A histidine on one of the helices of the flagellar protein FliL, from an unclassified Oleiphilus, marked the site addressed here. The surface around it comprised small and aliphatic side chains, a stretch of β-sheet bearing a tyrosine, two loop leucines and a pair of adjacent glutamates.

The target sequence, possibly a single domain of the protein, was: MKFALAFILSMFVTSWAVAEDGETPSKRSIYHNISPAFVSNFGLSEKKLSYVKAEVSLKVENEELLEKVKQNEALVRHQIVMLLSAQTKEQMSAPAAQETIRVAALSRVKEALAEEIGKTGVEDLLFTSFVVQI

The starting design, a 68-residue minibinder, was: SPEIERSREFYYQNLDILELAKKRVEKVENDPNSSKEEIERAKRFLRRVGKAVIIALKIYIYVLTYGD

A model of the two together, with the target as the first chain:
């Protein structure tokens, strides 16, 4: 009834050190520009409609997943367009509106792709242009 | 009118998505290897896009009626 605990502890410590190295600069992430640009009216509950035009780039894990994303581009476009059209003038006027919408767009795209192809493949979503006319 | 052009562009973007959604349903319905789940997902997507097209059309008609 003595000292077997020390060997178990040392095995657990070494396994944790490997999990912290996420990505390297040489990883084969691919930026895919979605064309044409996204156009939407928003503020639909108001008399004067507002307008947004957005250019979107997806950061995709690899070429195989990029092809699956391209095969499902209609699904991706729909998620982004509906998110933009659902915005209010107050939401679009908020100081962090673009970043808030970017995070929501990424989440919706990842969820839709996970349902359709079992894996997202999308690491990030970037607005390379974001023009609002209220 | 820029407002008319913007609402027309929004409507046409949703129409383009609708056309792709219809083609997807045709593809999976005619493919003997497609699962029932895959077919139902395609049909559910088509219904969602159809609602979006109706909204976009209503906006376009509103702007044509009351816009510049």

All structures and binding effects described here were predicted by computation, not measured. The binder met FliL with two helices. Each variant was made from, and compared with, the best design so far, termed the reference.

## Variant 1: R41K+R44S+V49T

Three substitutions were made in helix 2 of the binder, where Arg41 lay against target Glu115 and formed a salt bridge with Glu116, Arg44 paired with Glu115, and Val49 touched the site's histidine, His78. Carrying R41K+R44S+V49T, the modelled complex appeared far less stable than the reference. No reliable binding mode emerged. Weaker pairing with the glutamates may have contributed, but the three effects could not be separated.

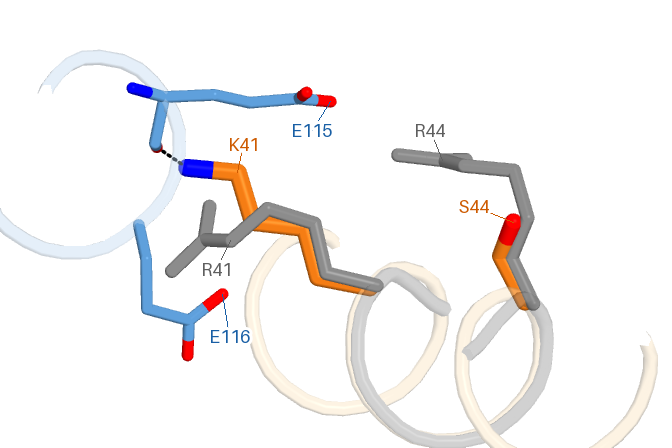
R41K and R44S beside target Glu115 and Glu116, with old side chains in gray, new ones in orange and target residues in blue. Only one of the repeated predictions is pictured each time, with dashes for its possible hydrogen bonds; the text follows the consensus of the predictions, so the two can differ.

## Variant 2: I17W

Ile17, in binder helix 1, rested against target Ala74, Arg77 and His78. The I17W variant's predicted engagement with the target faded sharply. The binder could not be placed with confidence, plausibly because an indole was too large for the space isoleucine had filled.

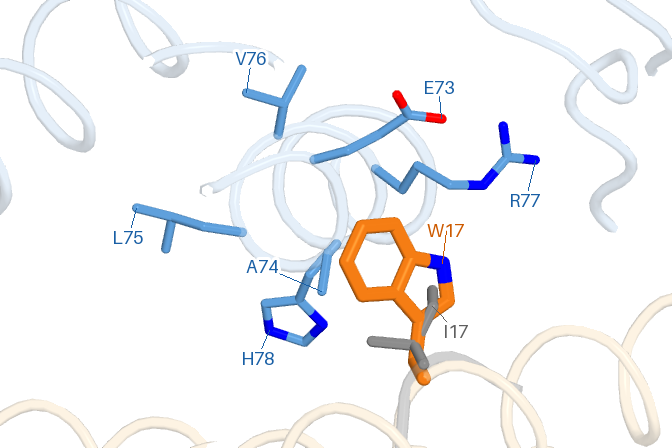
I17W laid onto the earlier design's pose, with target residues Glu73 to His78.

## Variant 3: A52Y

A52Y enlarged an alanine of binder helix 2 that touched target Met82. Set against the reference, its predicted binding was judged about equivalent, and it was not retained. The tyrosine reached target His78, Val81, Met82 and Ser85, hydrogen-bonding to the last. The ring apparently had room, but the contacts did not explain why it brought no gain.

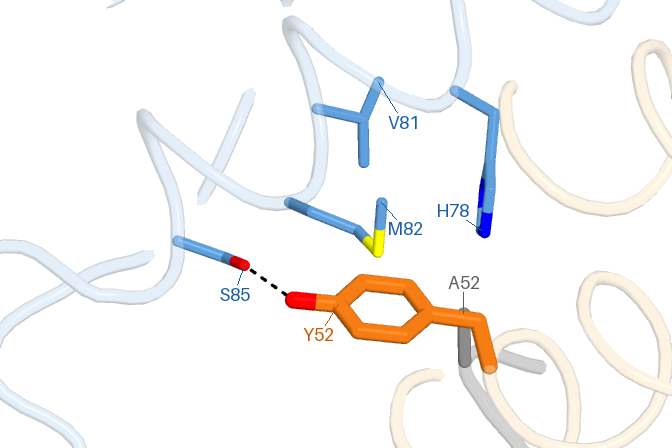
A52Y with target His78, Val81, Met82 and Ser85.

## Variant 4: R41H

Binder Arg41, the partner of target Glu115 and Glu116, was next changed alone. R41H made predicted binding far weaker. The complex had no dependable geometry. Histidine is shorter than arginine and mostly uncharged at neutral pH, so it probably could not sustain the salt bridge.

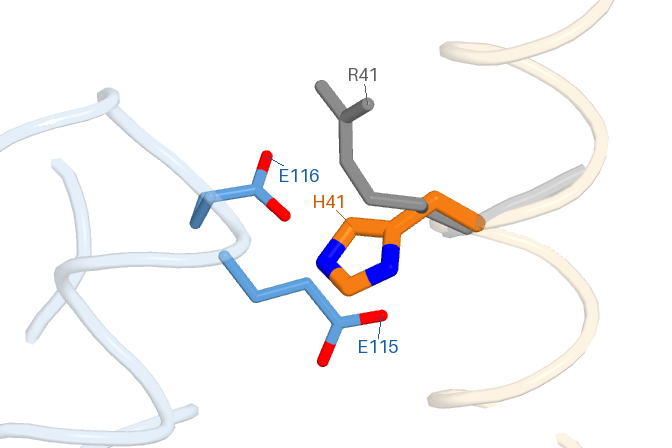
R41H superimposed on the earlier design's pose, beside target Glu115 and Glu116.

## Variant 5: E9F+F10L+Q13I

In binder helix 1, Glu9 touched target Val39, and Phe10 touched target Ser40, Val81 and Ser85. Binder Gln13 also lay against Val39 and hydrogen-bonded to the target backbone at Ala37 and Val39. Given E9F+F10L+Q13I, binding was expected to be greatly diminished. The binder's position became uncertain. An isoleucine side chain cannot make glutamine's hydrogen bonds, which offered one explanation, although any of the three substitutions could have been responsible.

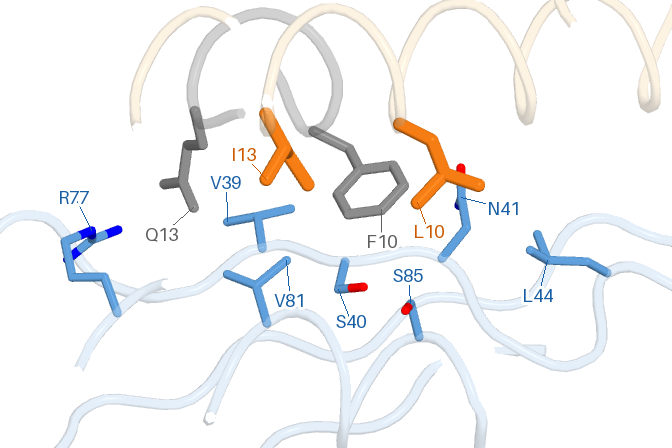
Q13I and F10L with target residues including Val39, Ser40, Arg77, Val81 and Ser85.

## Variant 6: E9H

Binder Glu9, which lay on target Val39, was replaced by histidine. The predicted effect of E9H on binding was detrimental. Histidine kept the Val39 contact, so packing did not account for the decline; the lost negative charge may have mattered.

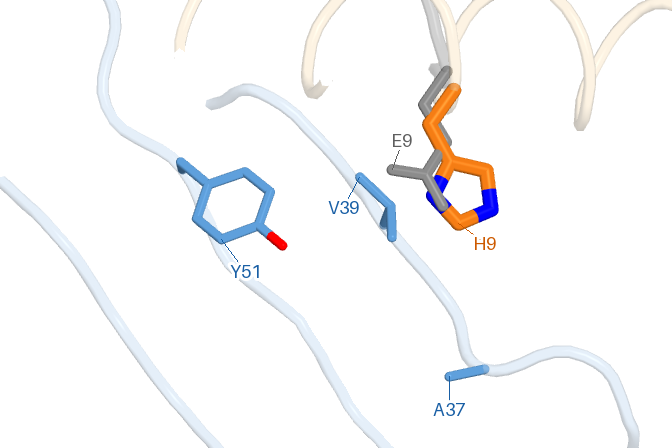
E9H with target Ala37, Val39 and Tyr51.

## Variant 7: S7R

Ser7, in binder helix 1, only grazed target Asn41. With S7R, the computed complex appeared much less stable than the reference. No trustworthy arrangement was found. A long, charged side chain may have crowded a spot where serine fitted easily.

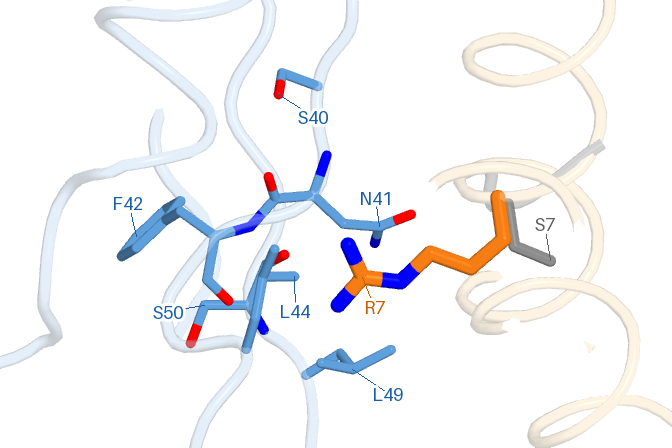
S7R laid onto the earlier design's pose, near target Ser40, Asn41, Phe42, Leu44, Leu49 and Ser50.

## Variant 8: F10T

Binder Phe10 spanned the gap from Ser40 on the target's strand to its Val81 and Ser85. The F10T variant's engagement was predicted to fall steeply. Its placement on FliL was unresolved. Threonine is both smaller and more polar than phenylalanine, and probably left this patch poorly packed in an otherwise unchanged binder.

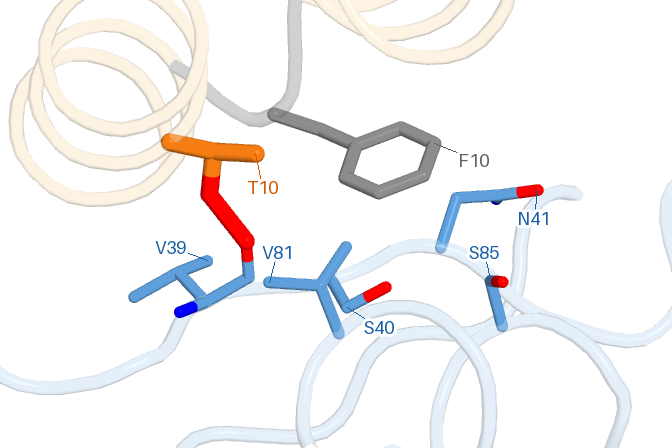
F10T with target Val39, Ser40, Asn41, Val81 and Ser85.

## Variant 9: R44K

R44K kept the positive charge of binder Arg44, which formed a salt bridge with target Glu115. Compared with the reference, its computed binding was judged much the same, and the starting design remained in place. Lysine made no persistent target contact, suggesting that this salt bridge was dispensable.

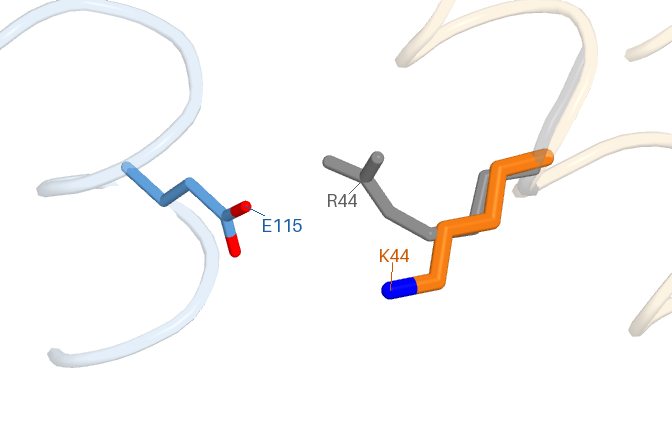
R44K beside target Glu115.

## Variant 10: L20M

Leu20, in binder helix 1, sat against target Ala74. L20M made predicted binding stronger, and this variant became the reference. Methionine touched the same alanine, so no new partner explained the gain. Its flexible, unbranched chain may have fitted the target helix more closely.

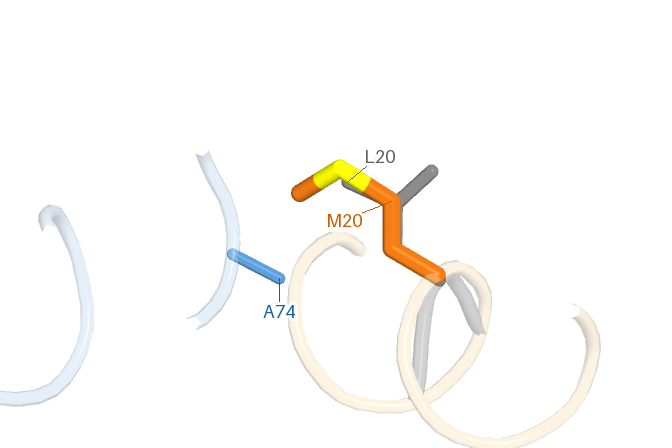
L20M beside target Ala74.

## Variant 11: F45W

Phe45, in binder helix 2, covered target Ala74, Leu75 and His78. Given F45W, the expectation was for greatly reduced binding. Tryptophan kept all three contacts and added a hydrogen bond to His78, but binder Ile17 lost touch with target Ala74. The larger ring likely disturbed neighbouring packing by more than the new bond could repay.

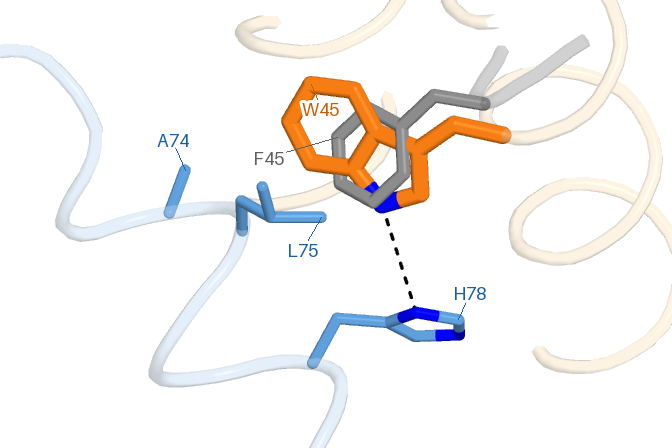
F45W with target Ala74, Leu75 and His78.

## Variant 12: R41H

Histidine was again placed at binder position 41, now in the design carrying Met20, where Arg41 still touched target Glu115 and paired with Glu116. The computed effect of R41H on binding was strongly detrimental. Histidine held no lasting contact with FliL, supporting the inference that this position needed arginine's reach and charge.

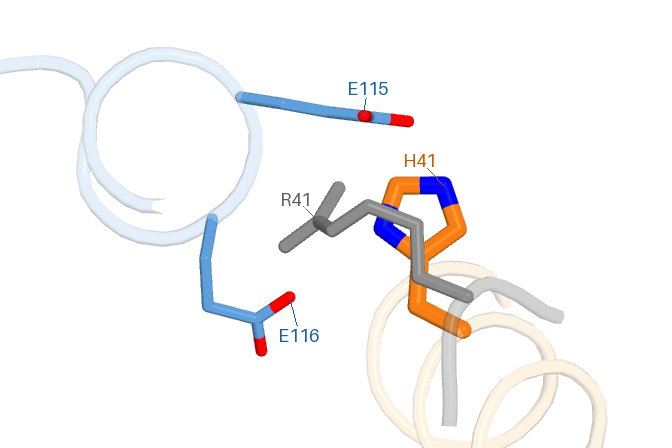
R41H with target Glu115 and Glu116.

## Variant 13: V63I

Val63, late in binder helix 2, made only glancing contact with target Leu49. Carrying V63I, the modelled complex appeared about as stable as the reference, which was kept. Isoleucine brushed target Asn41 as well as Leu49, probably too lightly for one extra carbon to matter.

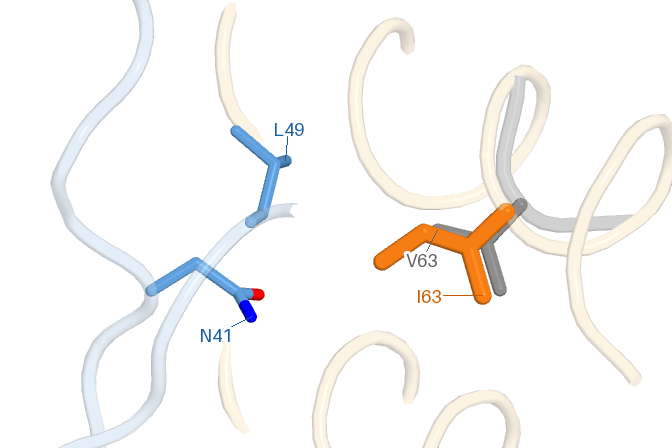
V63I with target Asn41 and Leu49.

## Variant 14: I55K

Ile55, in binder helix 2, had no consistent contact with FliL. The I55K variant's predicted engagement intensified, and the substitution joined L20M in the reference. Lysine only skimmed target Leu44, which hardly explained the result. A charged side chain may have suited a partly exposed position better than a hydrophobic one.

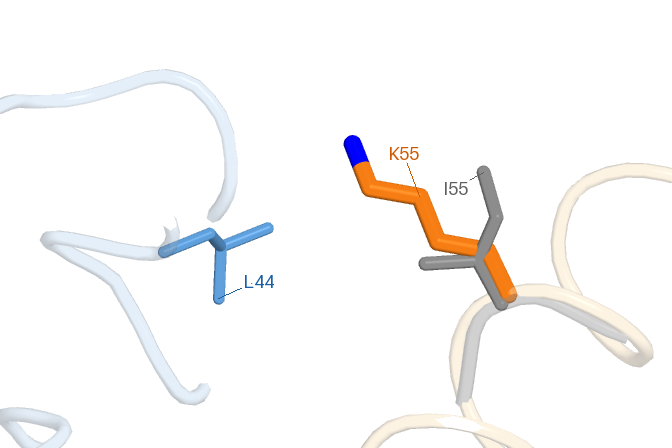
I55K beside target Leu44.

## Variant 15: R6N+F10V+A52G

R6N+F10V+A52G shortened three side chains across both binder helices. Arg6 had lain on target Tyr51 and hydrogen-bonded to target Gln133, Phe10 had met target Ser40, Val81 and Ser85, and Ala52 had touched target Met82. Against the reference, predicted binding was judged better, and all three substitutions were carried forward.

Binder Asn6 preserved both of arginine's interactions, while Val10 settled against target Val39, Ser40 and Tyr51. Binder Gly52 had no stable partner, and Ile17 lost its contact with target Ala74. Helix 1 may have seated better on the target's sheet, although no single substitution could be credited. Valine resembles threonine in shape, so the contrast with F10T could have reflected either its nonpolar character or the accompanying changes.

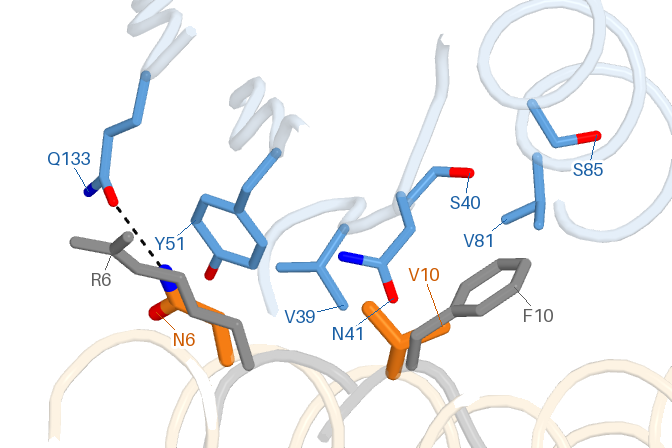
F10V and R6N with target residues including Val39, Ser40, Tyr51, Val81 and Gln133.

## Variant 16: Q13R

In the new reference, binder Gln13 lay against target Val39 and hydrogen-bonded both to its backbone and to target Arg77. Q13R made predicted binding essentially no different and was not adopted. Arginine gave up those bonds and rested on target Pro36 and Val39, where packing by its long chain may have offset the loss.

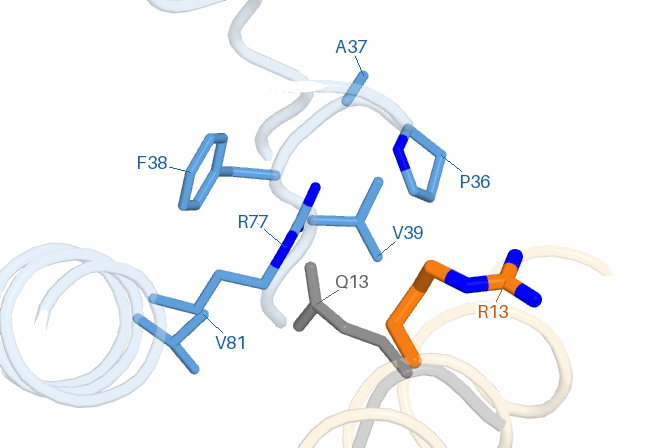
Q13R with target Pro36 to Val39, Arg77 and Val81.

## Variant 17: R24E+R41N+I59R

Binder Arg24, in helix 1, and Arg41 both formed salt bridges with target Glu116, the latter also touching Glu115. Ile59, in binder helix 2, lay against the target's loop residues Leu44 and Leu49. Given R24E+R41N+I59R, binding was expected to be severely diminished. No bound arrangement could be assigned with confidence. The variant removed both arginines, put a like charge near the glutamate and brought a charge to the leucines, any of which might have been costly.

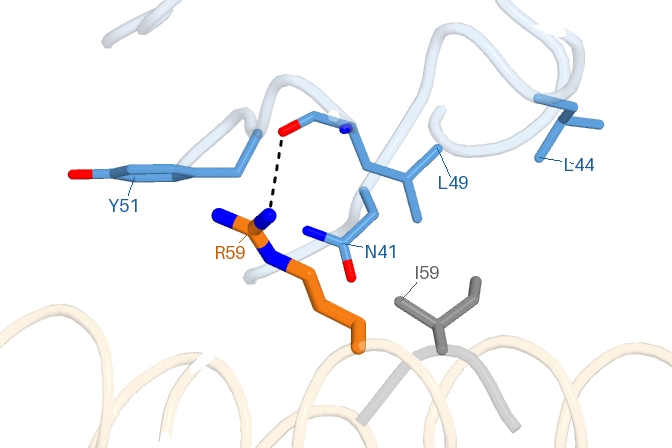
I59R with target Asn41, Leu44, Leu49 and Tyr51.

## Variant 18: I59K

Binder Ile59, in contact with target Leu44 and Leu49, was then replaced on its own. The predicted effect of I59K on binding was unfavorable. Lysine retained Leu49 but lost Leu44, suggesting that a branched hydrocarbon covered the pair better than a slender, charged chain.

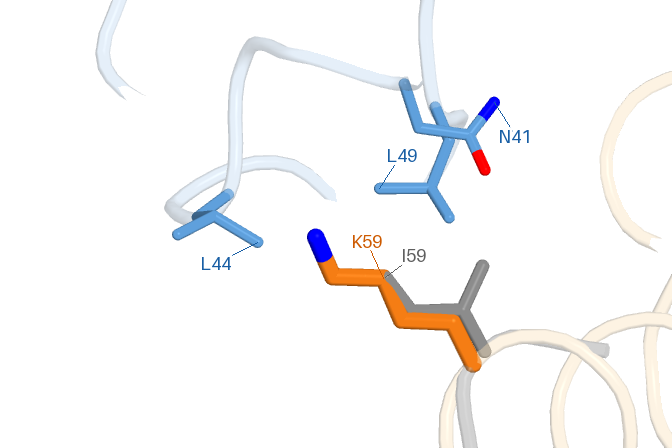
I59K with target Asn41, Leu44 and Leu49.

## Variant 19: N6L

Binder Asn6 rested on target Tyr51 and hydrogen-bonded to target Gln133. With N6L, the modelled complex appeared less stable than the reference. Leucine still touched Tyr51 but made no bond to Gln133. Binder Glu9 also lost a hydrogen bond to target Tyr51, while binder Ile59 gained a contact with target Asn41. The two lost bonds probably outweighed the added packing.

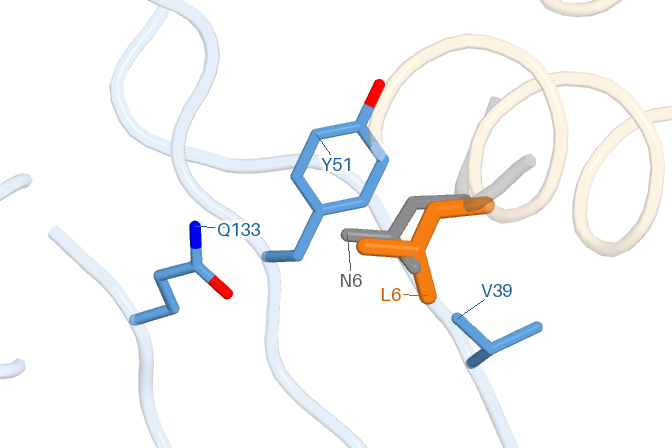
N6L with target Val39, Tyr51 and Gln133.

## The final design and the preferences of the site

The best design overall was variant 15, which carried R6N+F10V+L20M+A52G+I55K relative to the start. It was predicted to bind far better than the starting design, through a confidently modelled interface.

Its sequence was: SPEIENSREVYYQNLDILEMAKKRVEKVENDPNSSKEEIERAKRFLRRVGKGVIKALKIYIYVLTYGD

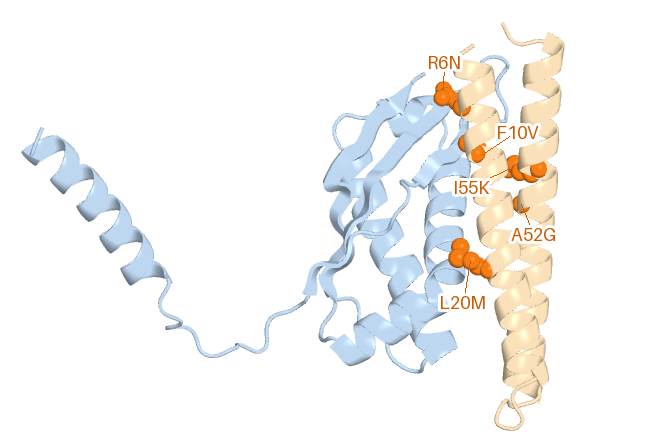
The whole final complex, with the target in pale blue, the binder in pale orange and side chains that differ from the start as orange spheres.

The predictions favored a binder with closely sized hydrophobic residues against the target helix bearing Ala74 and His78. Binder Ile17, Met20, Phe45 and Val49 supplied this surface, with methionine preferred to leucine at position 20. To one side, target Glu116 was held by binder Arg24 and Arg41. The case for a long, positive side chain was strongest at position 41, since Arg24 was never changed alone. The target's loop leucines were better served by isoleucine than by lysine at binder position 59.

Along the target's sheet, the predictions favored polar groups around a nonpolar residue at binder position 10. These were a hydrogen-bonding side chain at position 6 for target Gln133, and glutamate at position 9, which in the final complex bonded to target Tyr51 and paired with target Lys53. Binder position 13 accepted glutamine or arginine. At the binder's margins, lysine was preferred to isoleucine at 55, whereas the single substitutions at 44, 52 and 63 made little difference.

The binder changes that the predictions argued against were tryptophan at 17 or 45, arginine at 7, threonine in place of Phe10, histidine at 9 or 41, leucine at 6 and lysine at 59. Added contacts alone did not ensure stronger predicted binding, which appeared to depend more on matching each side chain's size and polarity to its patch of FliL.